The target is an Rrf2 family transcriptional regulator from Bacillota.

Target sequence: MKISTKGRYGLRALLDLAVHSRGEHVPLSNIAERQNISENYLEQVFSALRKAGIINSVKGAQGGYVLADRAAEIKVGTILRVLEGDLSVANEELPQEGGVSIQECIQVKVWDQMTERINELVDSLTLEDLVHEYNVMSGHSGIMYYI

Starting minibinder sequence: DDDFYAQFANNKNLLLDIKVVADELGEDAEEVARAYKSKSRDELEARFRQNGLDEADIQFALSVYDKYFQ

Predicted structure:
Amino acid sequence: MKISTKGRYGLRALLDLAVHSRGEHVPLSNIAERQNISENYLEQVFSALRKAGIINSVKGAQGGYVLADRAAEIKVGTILRVLEGDLSVANEELPQEGGVSIQECIQVKVWDQMTERINELVDSLTLEDLVHEYNVMSGHSGIMYYI
Amino acid sequence: DDDFYAQFANNKNLLLDIKVVADELGEDAEEVARAYKSKSRDELEARFRQNGLDEADIQFALSVYDKYFQ
Repeated sequence: MKISTKGRYGLRALLDLAVHSRGEHVPLSNIAERQNISENYLEQVFSALRKAGIINSVKGAQGGYVLADRAAEIKVGTILRVLEGDLSVANEELPQEGGVSIQECIQVKVWDQMTERINELVDSLTLEDLVHEYNVMSGHSGIMYYI
Repeated sequence: DDDFYAQFANNKNLLLDIKVVADELGEDAEEVARAYKSKSRDELEARFRQNGLDEADIQFALSVYDKYFQ
């Protein structure tokens, strides 16, 4: 399984939003500039996230985006399913007739198990977990900025 | 060819748009830029569908053509 450009860029941009929000709106242009991602592309990606209720937009001179909920309430798996759809390793059409095929055995014992583990992992992580890990890795742990 | 690519490097927005499409295709940005310059819109759309891009990705990639190459 390969995570698409939309999934990878969308998660990066959403984490950037979470890190820089501080409870205030973040302009899309600032996210695009920091992440070196096409602003036009991020408009499409953030439109999908907004329709799914993950972020809210605000128009005007003070416009931008905020998370629609606390980062602790937003699972990584929820974000990825909005951006990728179903998170599965392999889906092949199985025979509809006869007994258990070799292809079906591999589907059940290998591909479905891998899919289950992937979903368990991403549903065990929240956006807040990622913000925390980023702060630890960058040396910003324990510093809080409130305006 | 290098002069061609240098033109896109002097337009950051176009370069970034092309990089998205290149990443979606698993191709070099220069190759994608060359395809935009040399192919019709219909040929590009067929290529994007053949490479398995979803409709939203195809629409983004075609919008790059419409904005910069038509």

All structures and outcomes here are computed rather than measured, so real binding may differ.

Round 1. The binder's E24, on helix 2, rests against the target's T5. Tighter or looser binding after E24R?

Prediction: Looser. The model cannot place this variant reliably, so its contacts are unknown. The replacement reverses the charge, and a plausible difficulty is that arginine is unwelcome near the target's positive K6 and R8.

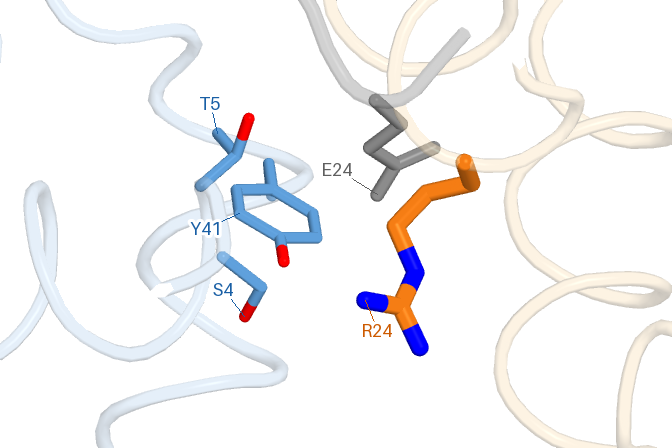
E24R with the target's S4, T5 and Y41, showing the old side chain in gray, the new one in orange and target residues in blue. In every panel, a dashed line is a polar contact in that particular model; the text follows the consensus of the predictions, so the two can differ.

Round 2. D23, on the binder's helix 2, lies against the target's T5, hydrogen-bonds to it and forms a salt bridge with R8. Would D23L make the binder better?

Prediction: Probably not; it looks worse. No dependable arrangement of the complex emerges. Leucine branches much as aspartate does, but its side chain can form neither a hydrogen bond nor a salt bridge, which likely accounts for the loss.

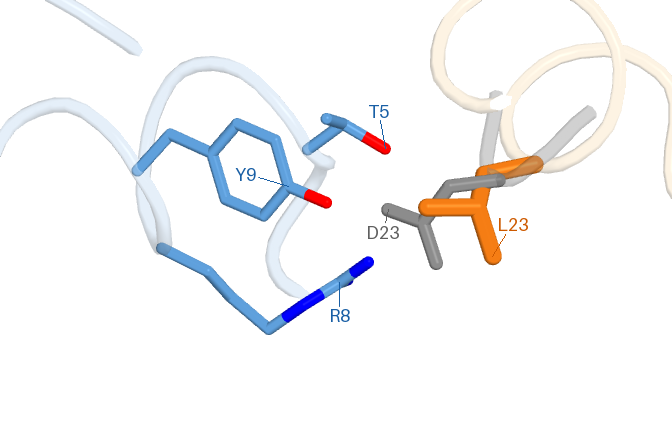
D23L beside the target's T5, R8 and Y9.

Round 3. D17, also on the binder's helix 2, hydrogen-bonds to the target's S38 and N40. If we swap in D17Q, does the binder hold onto the target any differently?

Prediction: Yes, it is expected to lose hold, and its position on the target becomes uncertain. Glutamine can still form hydrogen bonds, but it is longer and neutral. The site may depend on aspartate's short reach, its charge or both.

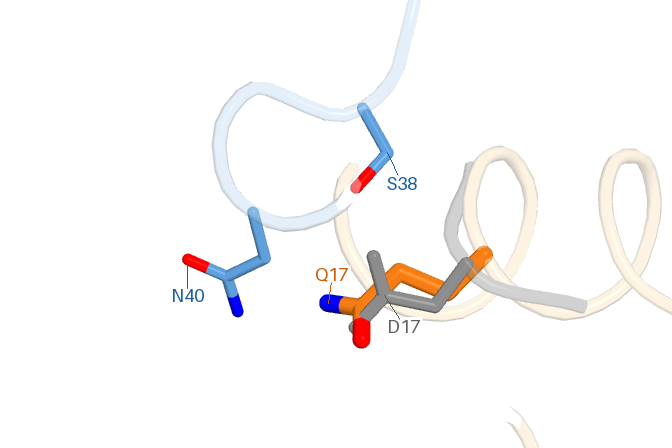
D17Q with S38 and N40 of the target.

Round 4. The binder's F60, on helix 5, leans on the target's N40 and Y41. True or false: with F60L, the binder no longer binds as well as the incumbent, the best design so far.

Prediction: True, it is modelled to bind less well, with no trustworthy placement. Leucine keeps the position hydrophobic, so that property alone seems insufficient. The broad, flat ring of phenylalanine may fit better against an amide and a tyrosine.

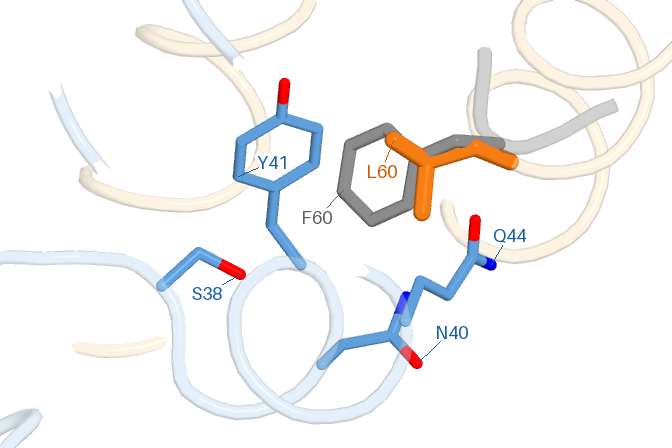
F60L near the target's S38, N40, Y41 and Q44.

Round 5. Histidine offers a different ring where the binder's F60 meets the target's N40 and Y41. Tighter or looser binding after F60H?

Prediction: Looser. The complex is too uncertain for new contacts to be read. Histidine is flat and aromatic, but smaller and more polar than phenylalanine, and it probably covers this surface less effectively.

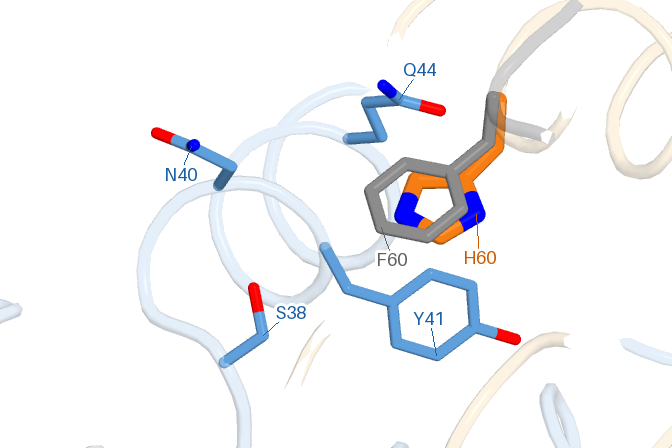
F60H with target residues S38, N40, Y41 and Q44.

Round 6. V20, on the binder's helix 2, nestles against the target's Y9 and Y41. Would V20A make the binder better?

Prediction: Probably not; it looks worse, and the model finds no convincing way to seat it. Alanine generally suits a helix better than valine, but it lacks the branched hydrocarbon that reaches the tyrosines. It likely leaves a gap between the proteins.

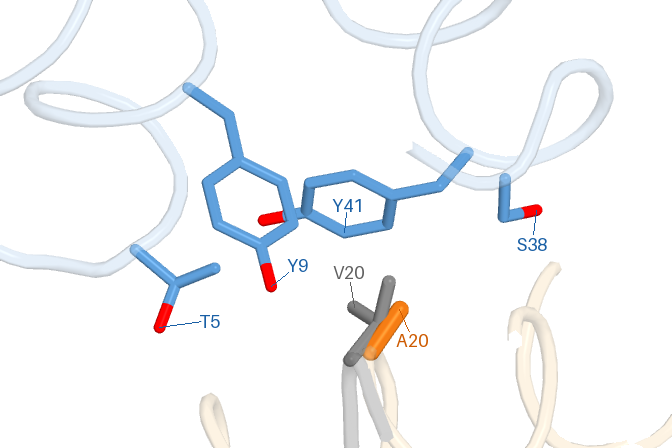
V20A among the target's T5, Y9, S38 and Y41.

Round 7. K67, on the binder's helix 5, only grazes the target's N40. If we swap in K67D, does the binder hold on any differently?

Prediction: Not really; computed binding is about the same. D67 makes no lasting contact with the target, and the position seems peripheral enough to tolerate a charge reversal. The replacement is not kept, and the starting design remains the incumbent.

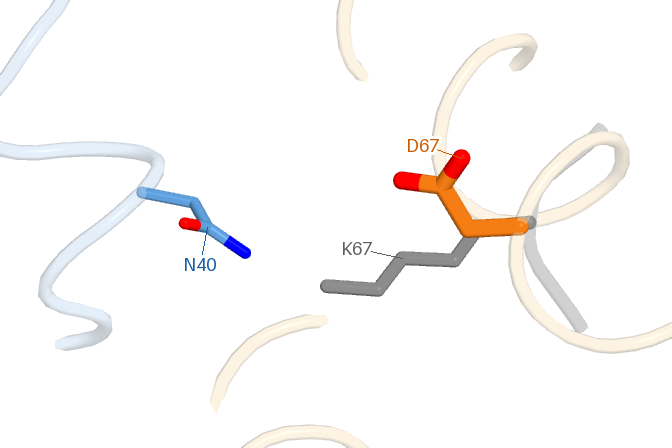
K67D and the target's N40.

Round 8. The incumbent's D17 supplies hydrogen bonds to the target's S38 and N40. True or false: with D17L, the binder no longer binds as well as the incumbent.

Prediction: True, weaker binding is expected, and no clear docking geometry is found. Leucine offers these polar target residues no side-chain hydrogen bonds. Since glutamine also falls short, the preference appears to be for aspartate's particular size and chemistry.

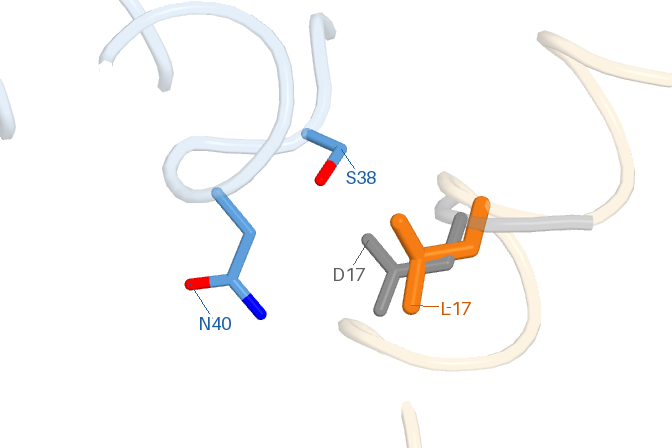
D17L next to the target's S38 and N40.

Round 9. The binder's F60 presents an aromatic ring to the target's N40 and Y41. Tighter or looser binding after F60N?

Prediction: Looser. Where this variant would sit is unresolved. Asparagine is small and polar, and together with the leucine and histidine results it suggests that the position needs a large, nonpolar ring.

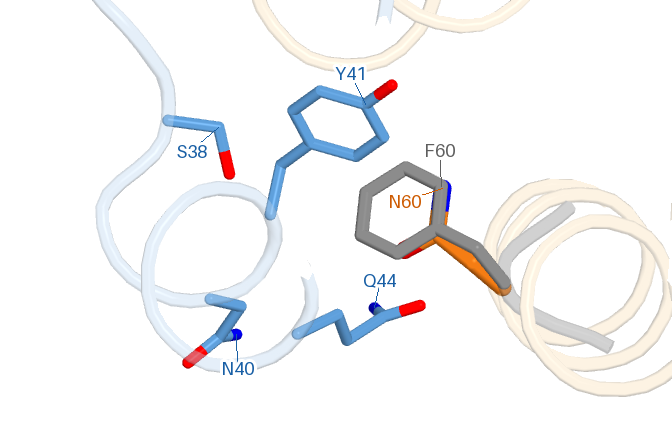
F60N alongside S38, N40, Y41 and Q44 of the target.

Round 10. A56, on the binder's helix 5, makes only glancing contact with the target's Q44. Would A56E make the binder better?

Prediction: Probably, yes. E56 forms a salt bridge with the target's K6. Glutamate appears to have the reach and charge to engage a lysine that alanine leaves unused, and little is given up in exchange. The A56E design becomes the incumbent.

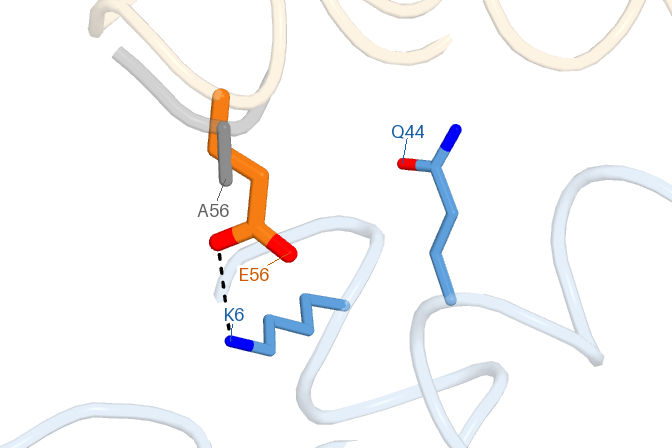
A56E with the target's K6 and Q44.

Round 11. L16, on the binder's helix 2, sits against N36 and S38 in a target loop. If we swap in L16H, does the binder hold onto the target any differently?

Prediction: Yes, its modelled hold is far weaker, and it cannot be positioned with any certainty. Although these target residues are polar, leucine may fit them mainly by shape. A rigid, polar ring could spoil that fit and be more costly to remove from water.

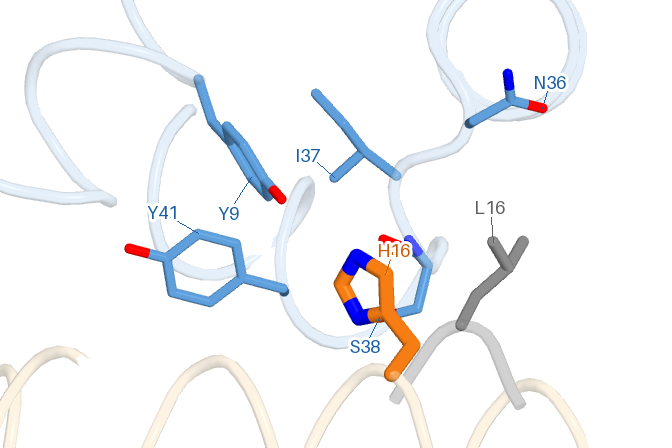
L16H with target residues Y9, N36, I37, S38 and Y41.

Round 12. K12, on the binder's helix 2, just brushes the target's N36. True or false: with K12E, the binder no longer binds as well as the incumbent.

Prediction: True, it is computed to bind less well. E12 brushes N36 just as lightly, so the contacts do not explain the decline.

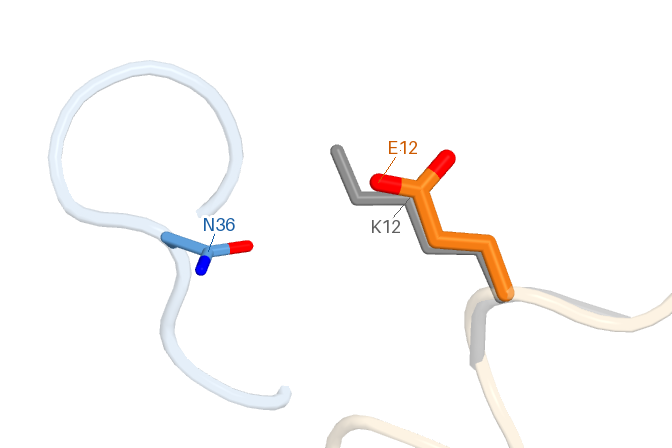
K12E near N36 of the target.

Round 13. The incumbent still has E24 resting on the target's T5. Tighter or looser binding after E24D?

Prediction: Looser. D24 hydrogen-bonds to T5, while the binder's neighboring D23 loses its hydrogen bond to T5 and gains one to the target's Y9. The shorter side chain seems to give up useful packing and disturb its neighbor, a cost the new bonds apparently do not repay.

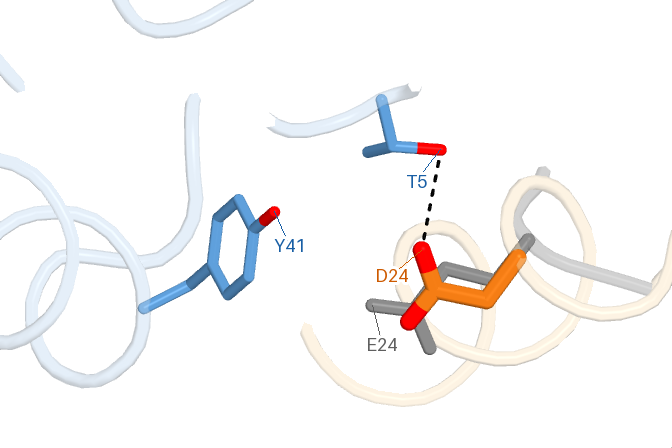
E24D beside the target's T5 and Y41.

Round 14. Methionine is uncharged and about as long as the binder's E24, which lies against the target's T5. Would E24M make the binder better?

Prediction: Probably, yes, and by a wide margin. M24 fits against both T5 and Y41 of the target and makes a backbone hydrogen bond with T5. The binder's D23 also settles against the target's Y9. With arginine and aspartate both faring worse than glutamate, the likely lesson is that this spot rewards a flexible, nonpolar side chain long enough to reach the tyrosine. The incumbent is now A56E/E24M.

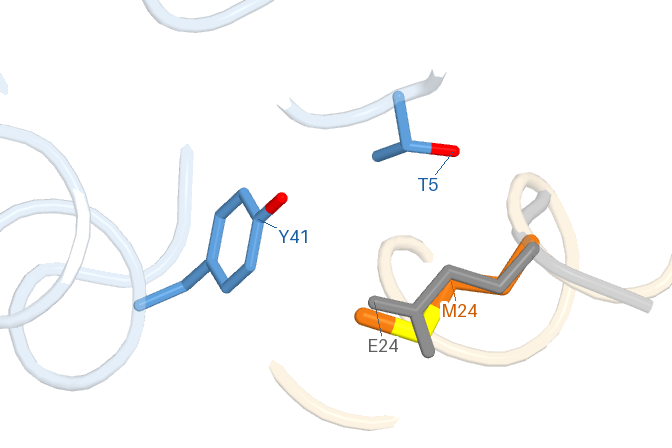
E24M with T5 and Y41 of the target.

Round 15. The binder's D23 now lies against the target's T5 and Y9, with a hydrogen bond to T5 and a salt bridge to R8. If we swap in D23N, does the binder hold on any differently?

Prediction: Yes, its grip is expected to weaken. N23 keeps the packing and the hydrogen bond to T5, but meets R8 through a hydrogen bond in place of the salt bridge. Because the shape hardly changes, this points to the negative charge as important, consistent with the result for D23L.

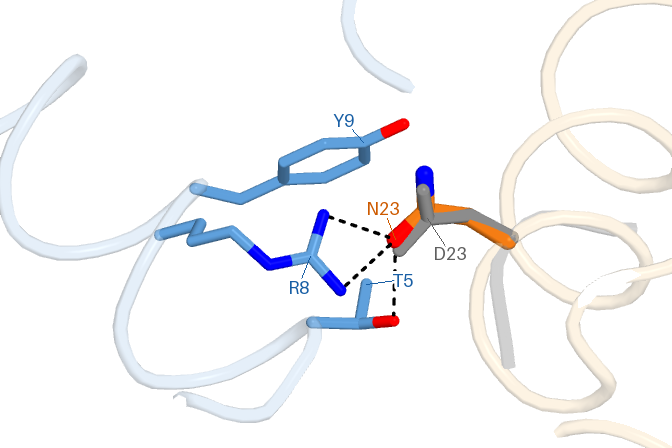
D23N among the target's T5, R8 and Y9.

Round 16. F69, on the binder's helix 5, has no persistent contact with the target. True or false: with F69A, the binder no longer binds as well as the incumbent.

Prediction: False; it is modelled to bind better. A69 does not engage the target either, but contacts appear elsewhere. The binder's D54 forms a salt bridge with the target's K6, and the binder's D57 lies against the target's Y41 and hydrogen-bonds to it. Removing the bulky ring may let helix 5 and the preceding loop settle differently, though the contacts do not show how. The replacement is kept.

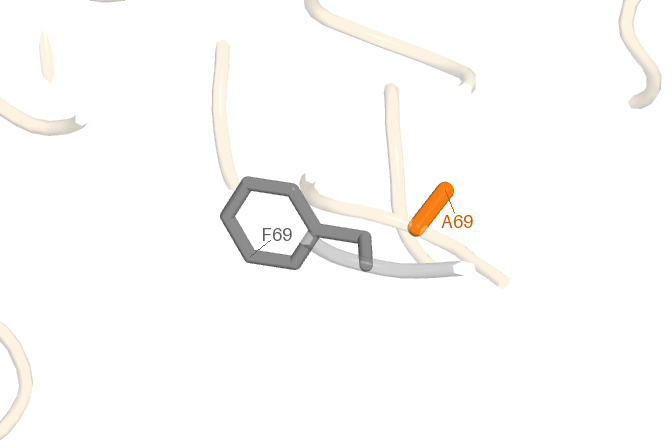
F69A, with no target residue close enough to be drawn.

The best design overall is E24M/A56E/F69A, which is predicted to be far better than the start and has a confidently modelled interface.

Final sequence: DDDFYAQFANNKNLLLDIKVVADMLGEDAEEVARAYKSKSRDELEARFRQNGLDEEDIQFALSVYDKYAQ

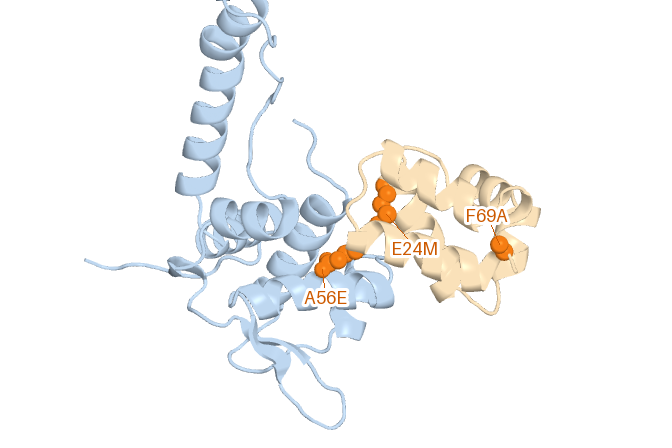
The whole final complex, with the target in pale blue, the binder in pale orange and the side chains of E24M/A56E/F69A as orange spheres.

The predictions favor a binder that sets well-fitted nonpolar side chains from helices 2 and 5 against this target. That means leucine at binder position 16 for the target's N36 and S38, valine at 20 for Y9 and Y41, methionine at 24 for T5 and Y41, and phenylalanine at 60 for N40 and Y41.

Around these, they favor acidic side chains with specific partners. The binder's D17 hydrogen-bonds to the target's S38 and N40, D23 pairs with the target's R8, and D54 and E56 pair with its K6. In the final model, E56 also makes a backbone hydrogen bond with the target's Q44, and the binder's D57 engages the target's Y41. Away from the interface, alanine is preferred to phenylalanine at binder position 69.

On the binder, the predictions argue against shrinking V20, putting histidine at 16, exchanging F60 for a smaller or more polar residue, removing the charge of D17 or D23, or leaving a charged residue at 24. Extra negative charge is not favored everywhere: it helps at 56, where it finds a lysine, but makes little difference at 67 and is a setback at 12.